Researcher: A binder has to displace water from a protein surface where greasy side chains lie among charges and exposed backbone. How does an 83-residue minibinder manage that on this flavodoxin from a Gammaproteobacteria bacterium?

The target sequence is: MKRLVMIYHSQSGRTEDIANSIIRGIGSEDLGIDFESCRALEAGCEQILRADGVIFGTPANFGYMSGILKDFFDRCFYGLEGKVDAMPYSIFVGASTDGVGAIESVRKICSGLRLKEVQEPLIIMRHVKEKEHKLCRDFGLAMAMGLETGIF

The starting binder is: MSRRRRYLLNLAIKPFTFFTKKYYESGDPEKAEAARRLARRLARNNPELAERYLEVLEEKGGKWDETERIQYEILKEVKAASQ

Predicted structure:
């Protein structure tokens, strides 16, 4: 059974709403996926070490990922280095004006861990309404299907 | 093909599309090889899905964007080699 983990930070309700919609998407088809969601403050290396794929989520803060997600990477980088090569990952961002810098900051660390980006990043820049909920659900389902079918 | 099956096909193919786009945006041979490995993996692990996507591309009659054209070429190579 494939294991999917989400590691994310949310300060306001927007990034939490995005995460919840992605989770609904992951569960929207009866896939044999073992899923865990964990806040970055509470996560350690073991969440990724036991996973087959990982979704990272962050608000965009001043053109970067949140300090709390960065703290997770600072705590865990060397515990993961050399142990997670080619693991599929994807990124979601809740942004007010621009999410590109946040994505690039996560990509830089994930490249150092030799993780493999497998989806276009999801950037939500508005209130999460039905259109945005559908994008979030599709993002989650696509990640889960890729793991379950063995395509990644 | 039903609307739901087409929807699920499109989601399952997204990784192949993503790697194919990275290849032609960068011109990087390693990205091209990653796209081919994905196509081989798709064909081995889910041959019905690979065949259905090839049929979708063929129905377009060559009216493809660059990503679709490259995907068609890769899938034809993989299919020819898998005999």
């Amino acid at each position: 059974m494939k294991r999917l983990v989400m590691i994310y930070h949310s300060q306001s309700g927007r990034t939490e709403d995005i995460a919840n919609s992605i989770i609904r998407g992951i569960g929207s088809e009866d896939l044999g996926i073992d899923f865990e969601s964990c806040r970055a403050l509470e996560a350690g290396c073991e969440q990724i070490l036991r996973a087959d794929g990982v979704i990272f989520g962050t608000p965009a803060n001043f053109g970067y990922m949140s300090g709390i997600l960065k703290d997770f990477f600072d705590r865990c980088f060397y515990g993961l280095e050399g142990k997670v090569d080619a693991m599929p990952y994807s990124i979601f961002v809740g942004a007010s004006t621009d999410g590109v810098g946040a994505i690039e900051s996560v990509r830089k660390i994930c490249s150092g861990l030799r993780l493999k980006e497998v989806q276009e990043p999801l950037i939500i820049m508005r209130h999460v309404k039905e259109k945005e909920h559908k994008l979030c659900r599709d993002f989650g389902l696509a990640m889960a299907m890729g793991l379950e079918t063995g395509i990644f | 093909m039903s609307r739901r099956r087409r929807y699920l096909l499109n989601l399952a193919i997204k990784p192949f599309t993503f790697f194919t786009k990275k290849y032609y945006e960068s011109g990087d041979p390693e990205k091209a090889e990653a796209a081919r490995r994905l196509a081989r993996r798709l064909a081995r692990n889910n041959p019905e899905l690979a065949e259905r996507y090839l049929e979708v591309l063929e129905e377009k009659g060559g009216k493809w964007d660059e990503t679709e054209r490259i995907q068609y070429e890769i899938l034809k190579e993989v299919k020819a080699a898998s005999q």

Modeller: Every structure and change in binding I describe is predicted rather than measured. The starting binder has no reliably placed pose, so we begin without contacts to reason from.

Researcher: Would A34I, in the binder's second helix, count as an affinity-maturing mutation?

Modeller: No, it erodes predicted affinity. The pose remains uncertain, so contacts cannot explain why. The starting design remains the current lead.

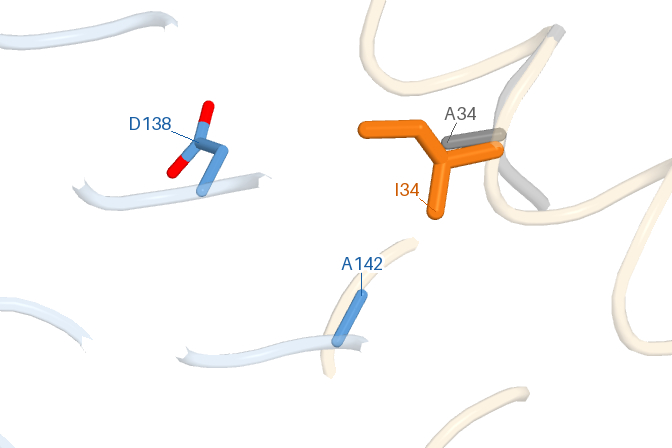
A34I near target D138 and A142, with the old binder overlaid on the new pose, the old side chain gray, the new one orange and target residues blue. These views use one predicted model apiece and draw its polar contacts as dashes; a bond that most other predictions lack is treated as absent in the text.

Researcher: Briefly, what do A39I in helix 2 and N46F in the following loop do to binding? Neither old residue has a dependable contact.

Modeller: They improve predicted binding, and this design becomes the current lead. A credible pose emerges, with F46 against target T149 and I151, while I39 makes no lasting contact. The ring may cover a nonpolar patch, but the two mutations' contributions cannot be separated.

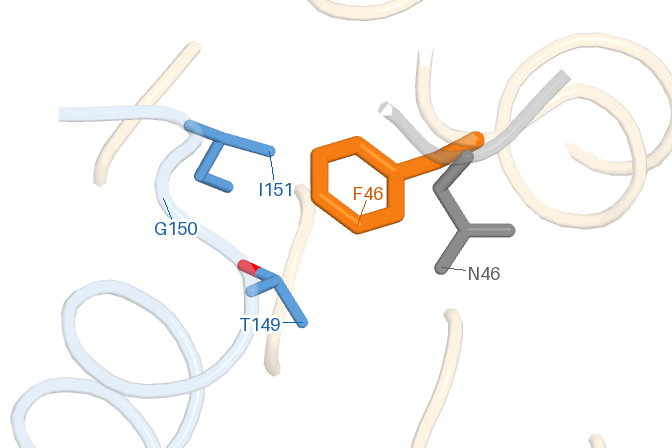
N46F beside target T149, G150 and I151.

Researcher: Consider P15S in helix 1, where proline touches target Q119, A142 and F152. Does it raise, lower or preserve binding?

Modeller: It raises predicted binding and is kept. Serine retains only the contact with target F152. Proline lacks the backbone NH that helices use for hydrogen bonding, so replacing it may let helix 1 sit better.

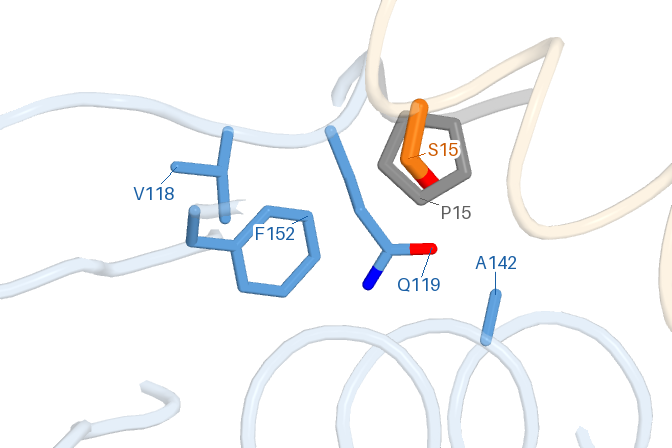
P15S with target V118, Q119, A142 and F152.

Researcher: How does N10D compare with the current lead? That helix 1 asparagine has no stable partner on the target.

Modeller: It probably outperforms the lead, and is carried forward. Aspartate has no stable partner either, so the contacts leave this computed gain unexplained.

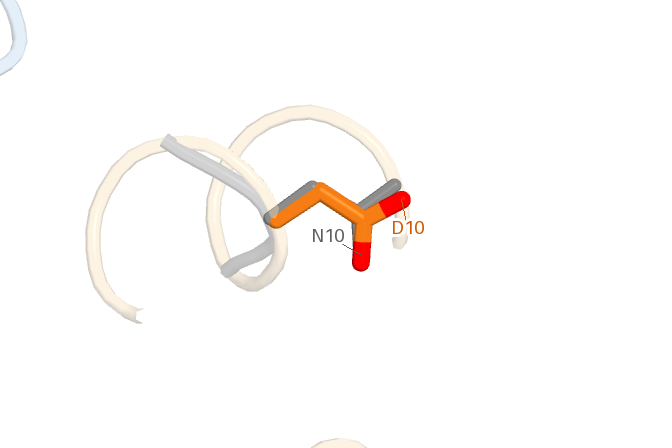
N10D, with no target residue near enough to draw.

Researcher: Binder L11, in helix 1, rests against target D138 and L141. Would swapping to L11I improve our hit?

Modeller: No, it is a large predicted setback, and leucine stays. Isoleucine keeps target D138 but trades L141 for A142. It branches closer to the backbone, which may fit poorly in this pose.

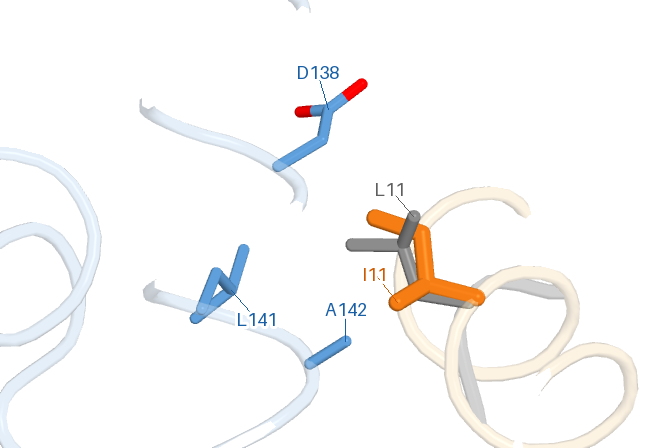
L11I with target D138, L141 and A142.

Researcher: Describe binding when L11I comes with R41N. Leucine has those same contacts, and R41, in helix 2, hydrogen-bonds to the backbone of target G150.

Modeller: The design is predicted to bind far more weakly than the current lead. I11 again meets target D138 and A142, while N41 holds no steady contact. L11I alone already costs a great deal, so this says little about R41N.

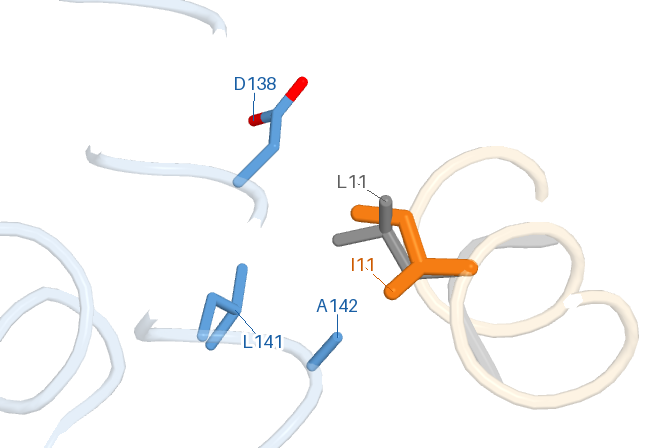
L11I in the double mutant, with target D138, L141 and A142.

Researcher: Would F16Y, F18Y and F19W together mature affinity? In helix 1, F16 touches target I151, F18 lies along target E117 through E120, and F19 meets target V118 and F152.

Modeller: No, they sharply erode predicted affinity. Y18 keeps its packing and adds hydrogen bonds to target R107 and E117, while W19 trades target F152 for K116. Binder Y16 and F46 lose target I151, although L42 picks it up. The new bonds may not repay the disturbed packing, but no single mutation can be blamed.

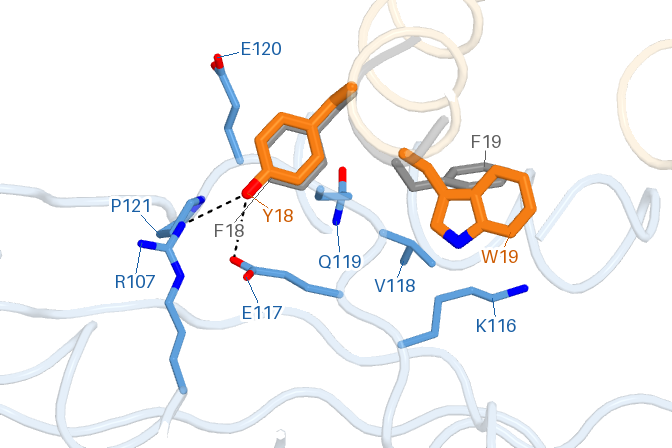
F18Y and F19W with target R107 and K116 through P121.

Researcher: Briefly, F19W with F46H, and binding? F19 sits on target V118 and F152, and F46 on target T149 and I151.

Modeller: The pair greatly impairs modelled binding. W19 and H46 hydrogen-bond to the target backbone at E117 and T149, but lose F152 and I151, respectively. The pose shifts: binder L38 and L42 gain contacts, while Y7 loses target D138 and L11 loses target L141. Both designs containing W19 suffer, hinting that tryptophan is too bulky.

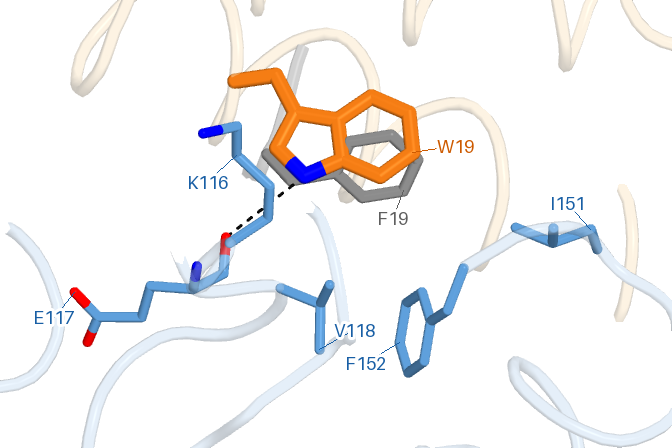
F19W with target K116, E117, V118, I151 and F152.

Researcher: Consider K31Y and R41N in helix 2, with V56L in helix 3. Only R41 has a steady contact, its bond to target G150. Is binding raised, lowered or preserved?

Modeller: Raised, by prediction, and all three join the current lead. N41 lies against target I151 and hydrogen-bonds to its backbone, Y31 grazes target R107, and L56 has no lasting contact. The binder also repositions: its R4 switches salt bridges from target E29 to E148, and its Y7 leaves target D138 for L141 and M145. This seating may bury more nonpolar surface, though the credit belongs to the set.

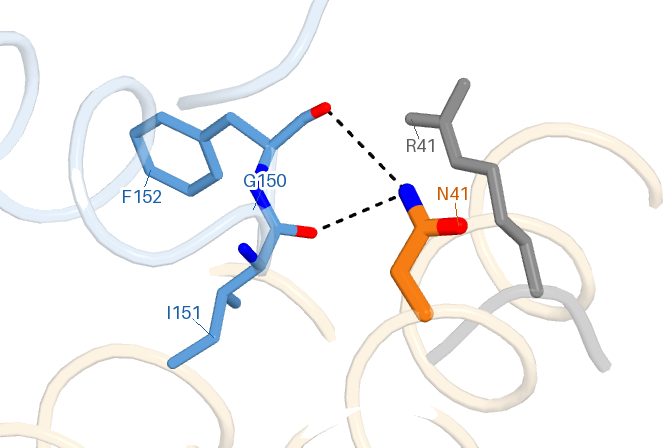
R41N with target G150, I151 and F152, the old binder overlaid on the new pose.

Researcher: Evaluate L38S with F46N. L38, in helix 2, contacts target I151 and F152, while F46 still covers target T149 and I151.

Modeller: The design probably matches the current lead, which stays. S38 keeps only target I151 and N46 disengages. Meanwhile binder A12 gains target I151, and F19 gains target K116 and F152, which may compensate.

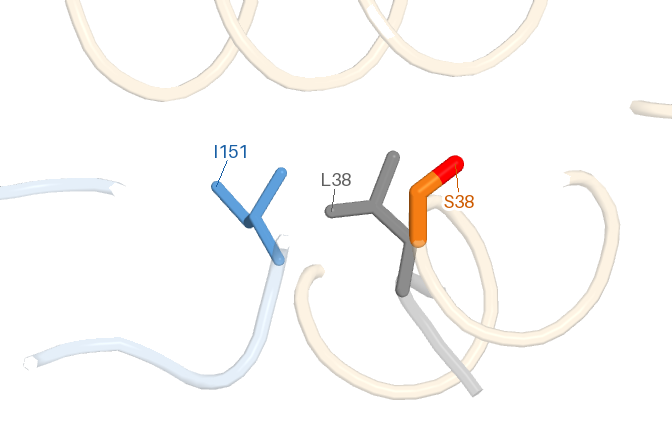
L38S beside target I151, the old binder overlaid on the new pose.

Researcher: Would swapping in R4H, L11F and S15M improve our hit? In helix 1, R4 pairs with target E148, L11 now touches target A142 and F152, and S15 hydrogen-bonds to the backbone of target V118.

Modeller: No, it is a large predicted setback, with no trustworthy pose left. Replacing two polar partners while adding bulk at 11 and 15 might unseat the helix, but there are no contacts to confirm that.

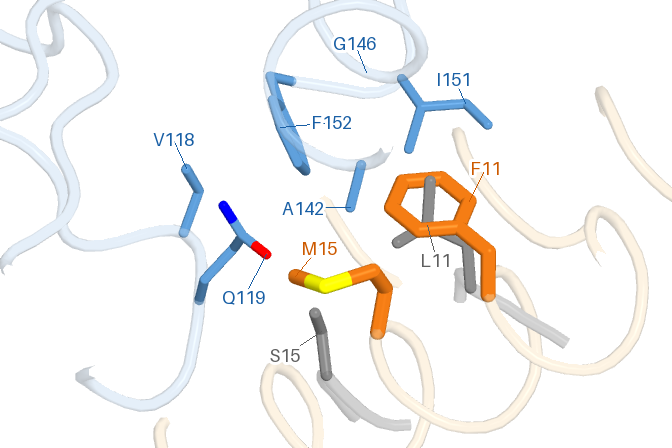
L11F and S15M with target V118, Q119, A142, G146, I151 and F152.

Researcher: Describe binding with L38Q and F46Y, which replace the leucine on target I151 and F152 and the ring on target T149 and I151.

Modeller: It is predicted to be weaker than the current lead's. Y46 keeps both contacts, while Q38 exchanges its packing for a hydrogen bond to the backbone of target I151. Binder E30 also gains a bond to target S111. Stripping water from the new polar groups may cost more than these bonds return, though either mutation could be responsible.

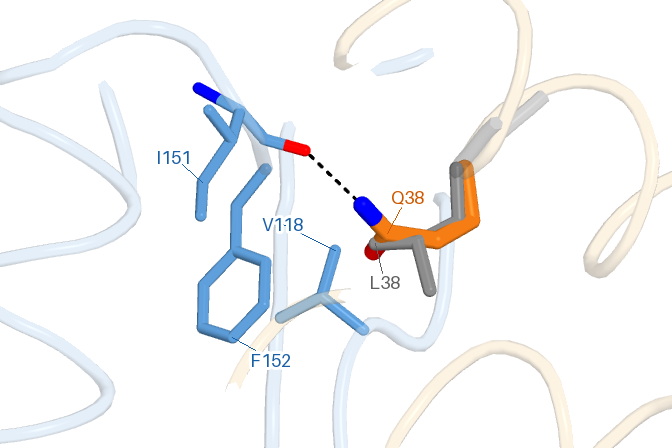
L38Q with target V118, I151 and F152.

Researcher: Would L11M, F18G and L38V be affinity-maturing? L11 meets target A142 and F152, F18 now rests on target E120 and P121, and L38 touches target I151 and F152.

Modeller: No, predicted affinity erodes severely, and the binder can no longer be placed reliably. Glycine removes an aromatic contact and tends to loosen helices, making it a plausible cause, but its effect is not isolated.

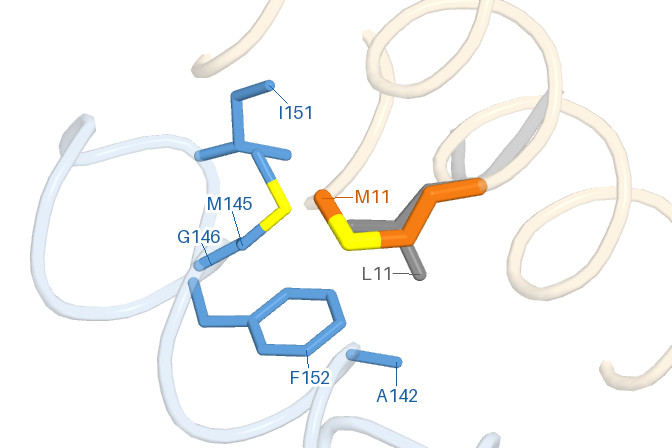
L11M with target A142, M145, G146, I151 and F152.

Researcher: Briefly, L11R alone, replacing the leucine against target A142 and F152?

Modeller: It impairs predicted binding. Arginine keeps target A142 and hydrogen-bonds to Q119, but loses F152. A charged group probably suits this largely nonpolar spot poorly.

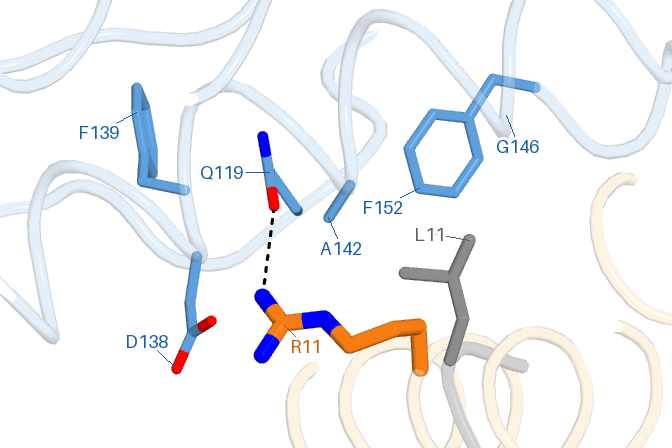
L11R among target residues including Q119, A142 and F152.

Researcher: Consider F19N, Y31K and F46Y. F19 lies on target E117 and V118, Y31 brushes target R107, and F46 covers target T149 and I151. Does binding rise, fall or hold?

Modeller: It falls steeply in the prediction. N19 makes only glancing contacts, K31 has no steady one, and Y46 bonds to the backbone of target T149 but loses I151. The pose moves, returning binder R4 to target E29 and taking Y7 from target L141 and M145 to K134 and D138. Losing the ring at 19 may contribute.

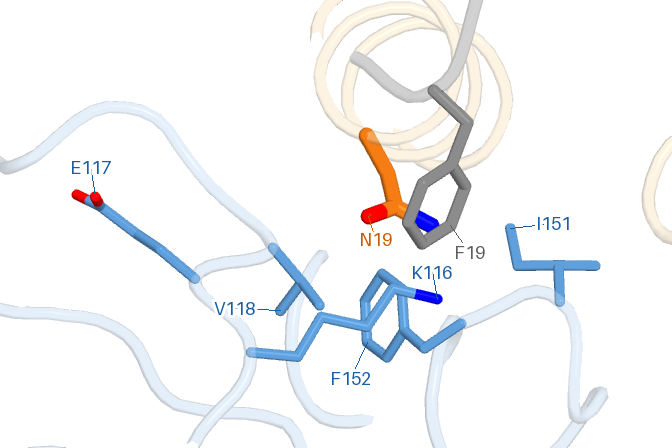
F19N with target K116, E117, V118, I151 and F152, the old binder overlaid on the new pose.

Researcher: Evaluate L38F against the current lead, whose leucine nestles against target I151 and F152.

Modeller: It probably underperforms by a wide margin. F38 keeps only target I151, and binder F19 loses target V118. The larger, rigid ring seems to disturb neighboring packing.

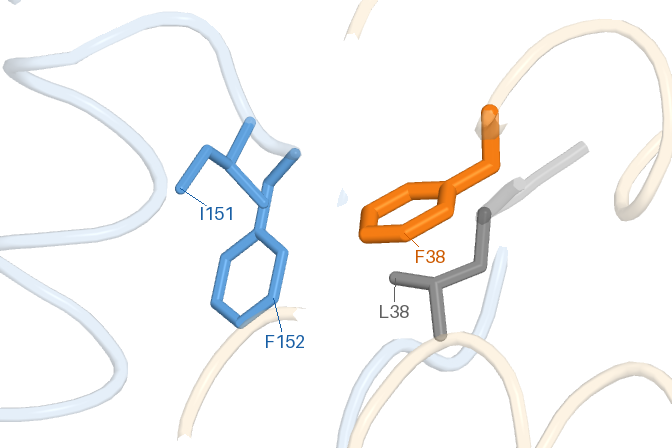
L38F beside target I151 and F152.

Researcher: Would swapping to F19Y improve our hit? The phenylalanine contacts target E117 and V118.

Modeller: No, it is a predicted setback. Tyrosine keeps target V118 but exchanges E117 for K116. Accommodating the hydroxyl may push the ring into a less favorable position.

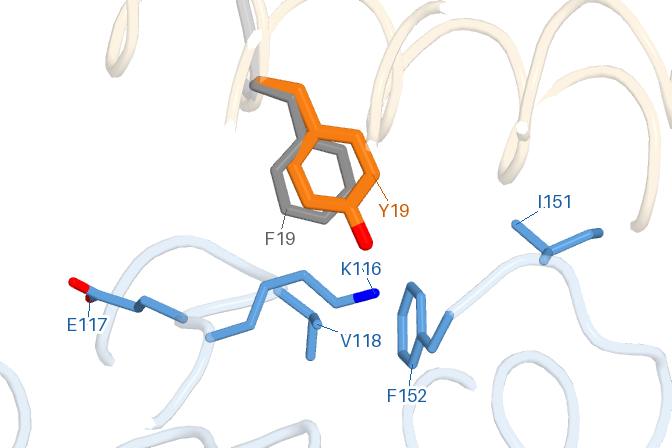
F19Y with target K116, E117, V118, I151 and F152, the old binder overlaid on the new pose.

Researcher: Describe binding with L11I and L38I together. Both leucines touch target F152, with L11 also on target A142 and L38 on target I151.

Modeller: The design is predicted to bind more tightly and becomes the current lead. I11 keeps both contacts and adds target M145, while I38 keeps only target F152. L11I is strongly unfavorable in the earlier pose, so the shifted seating, the accompanying L38I, or both may let its shape fit here.

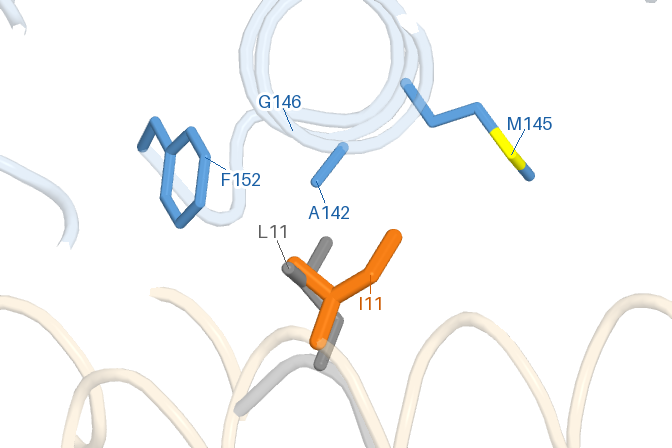
L11I with target A142, M145, G146 and F152.

Researcher: Would I11F, S15W and N41L mature affinity? I11 touches target A142, M145 and F152. S15 bonds to the backbone of target V118, and N41 both touches target I151 and bonds to its backbone.

Modeller: No, they greatly erode predicted affinity. F11 adds target G146 and I151, and W15 keeps the backbone bond while adding target Q119, A142 and F152. L41 still touches target I151 but loses the bond. As the pose shifts, binder F18 and F19 gain contacts, but R4 loses target M145 and L8 loses target M145 and T149. The large rings may lever the start of helix 1 away, though the lost bond could also matter.

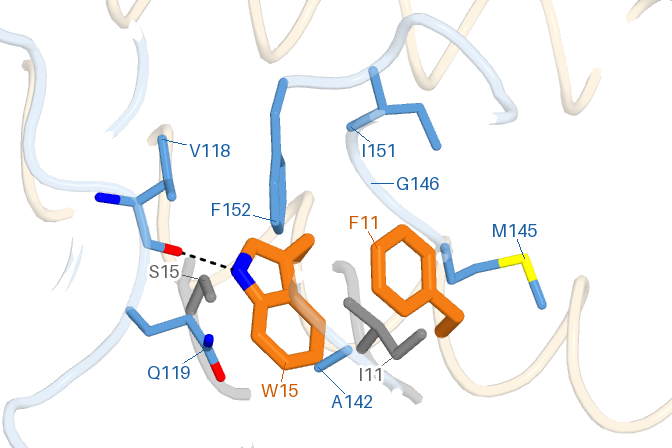
I11F and S15W among target residues including V118, Q119, A142, M145 and F152.

Researcher: Which design is best overall?

Modeller: The one that adds L11I and L38I to N10D, P15S, K31Y, A39I, R41N, N46F and V56L. It has a confidently modelled interface and is predicted to bind far better than the start.

Its sequence is: MSRRRRYLLDIAIKSFTFFTKKYYESGDPEYAEAARRIIRNLARNFPELAERYLELLEEKGGKWDETERIQYEILKEVKAASQ

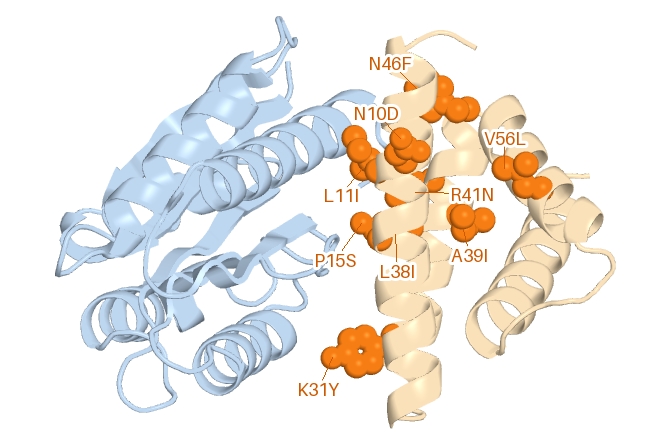
The final complex, with the target pale blue, the binder pale orange and side chains that differ from the start as orange spheres.

Researcher: What does this target want from a binder?

Modeller: The predictions favor closely fitted nonpolar cover for target L141, A142, M145, I151 and F152. Binder Y7, L8 and I11 supply it from helix 1, joined by I38, L42 and F46. Positions 11 and 38 suit medium aliphatic side chains, with the choice of leucine or isoleucine depending on context, although serine at 38 with asparagine at 46 is tolerated. Phenylalanines at 18 and 19 cover the target loop from E117 to P121.

Around that packing, the favored design has small polar residues reaching the target backbone: S15 to V118, N41 to I151 and N45 to G150. Binder R4 supplies a positive charge for target E148.

The predictions argue against proline at 15, arginine at 11, tyrosine at 19 and phenylalanine at 38. Combinations that put bulk at both 11 and 15, or replace either ring at 18 or 19, also fare poorly. Extra hydrogen bonds or contacts seem to offer little here when they disturb the packing already in place.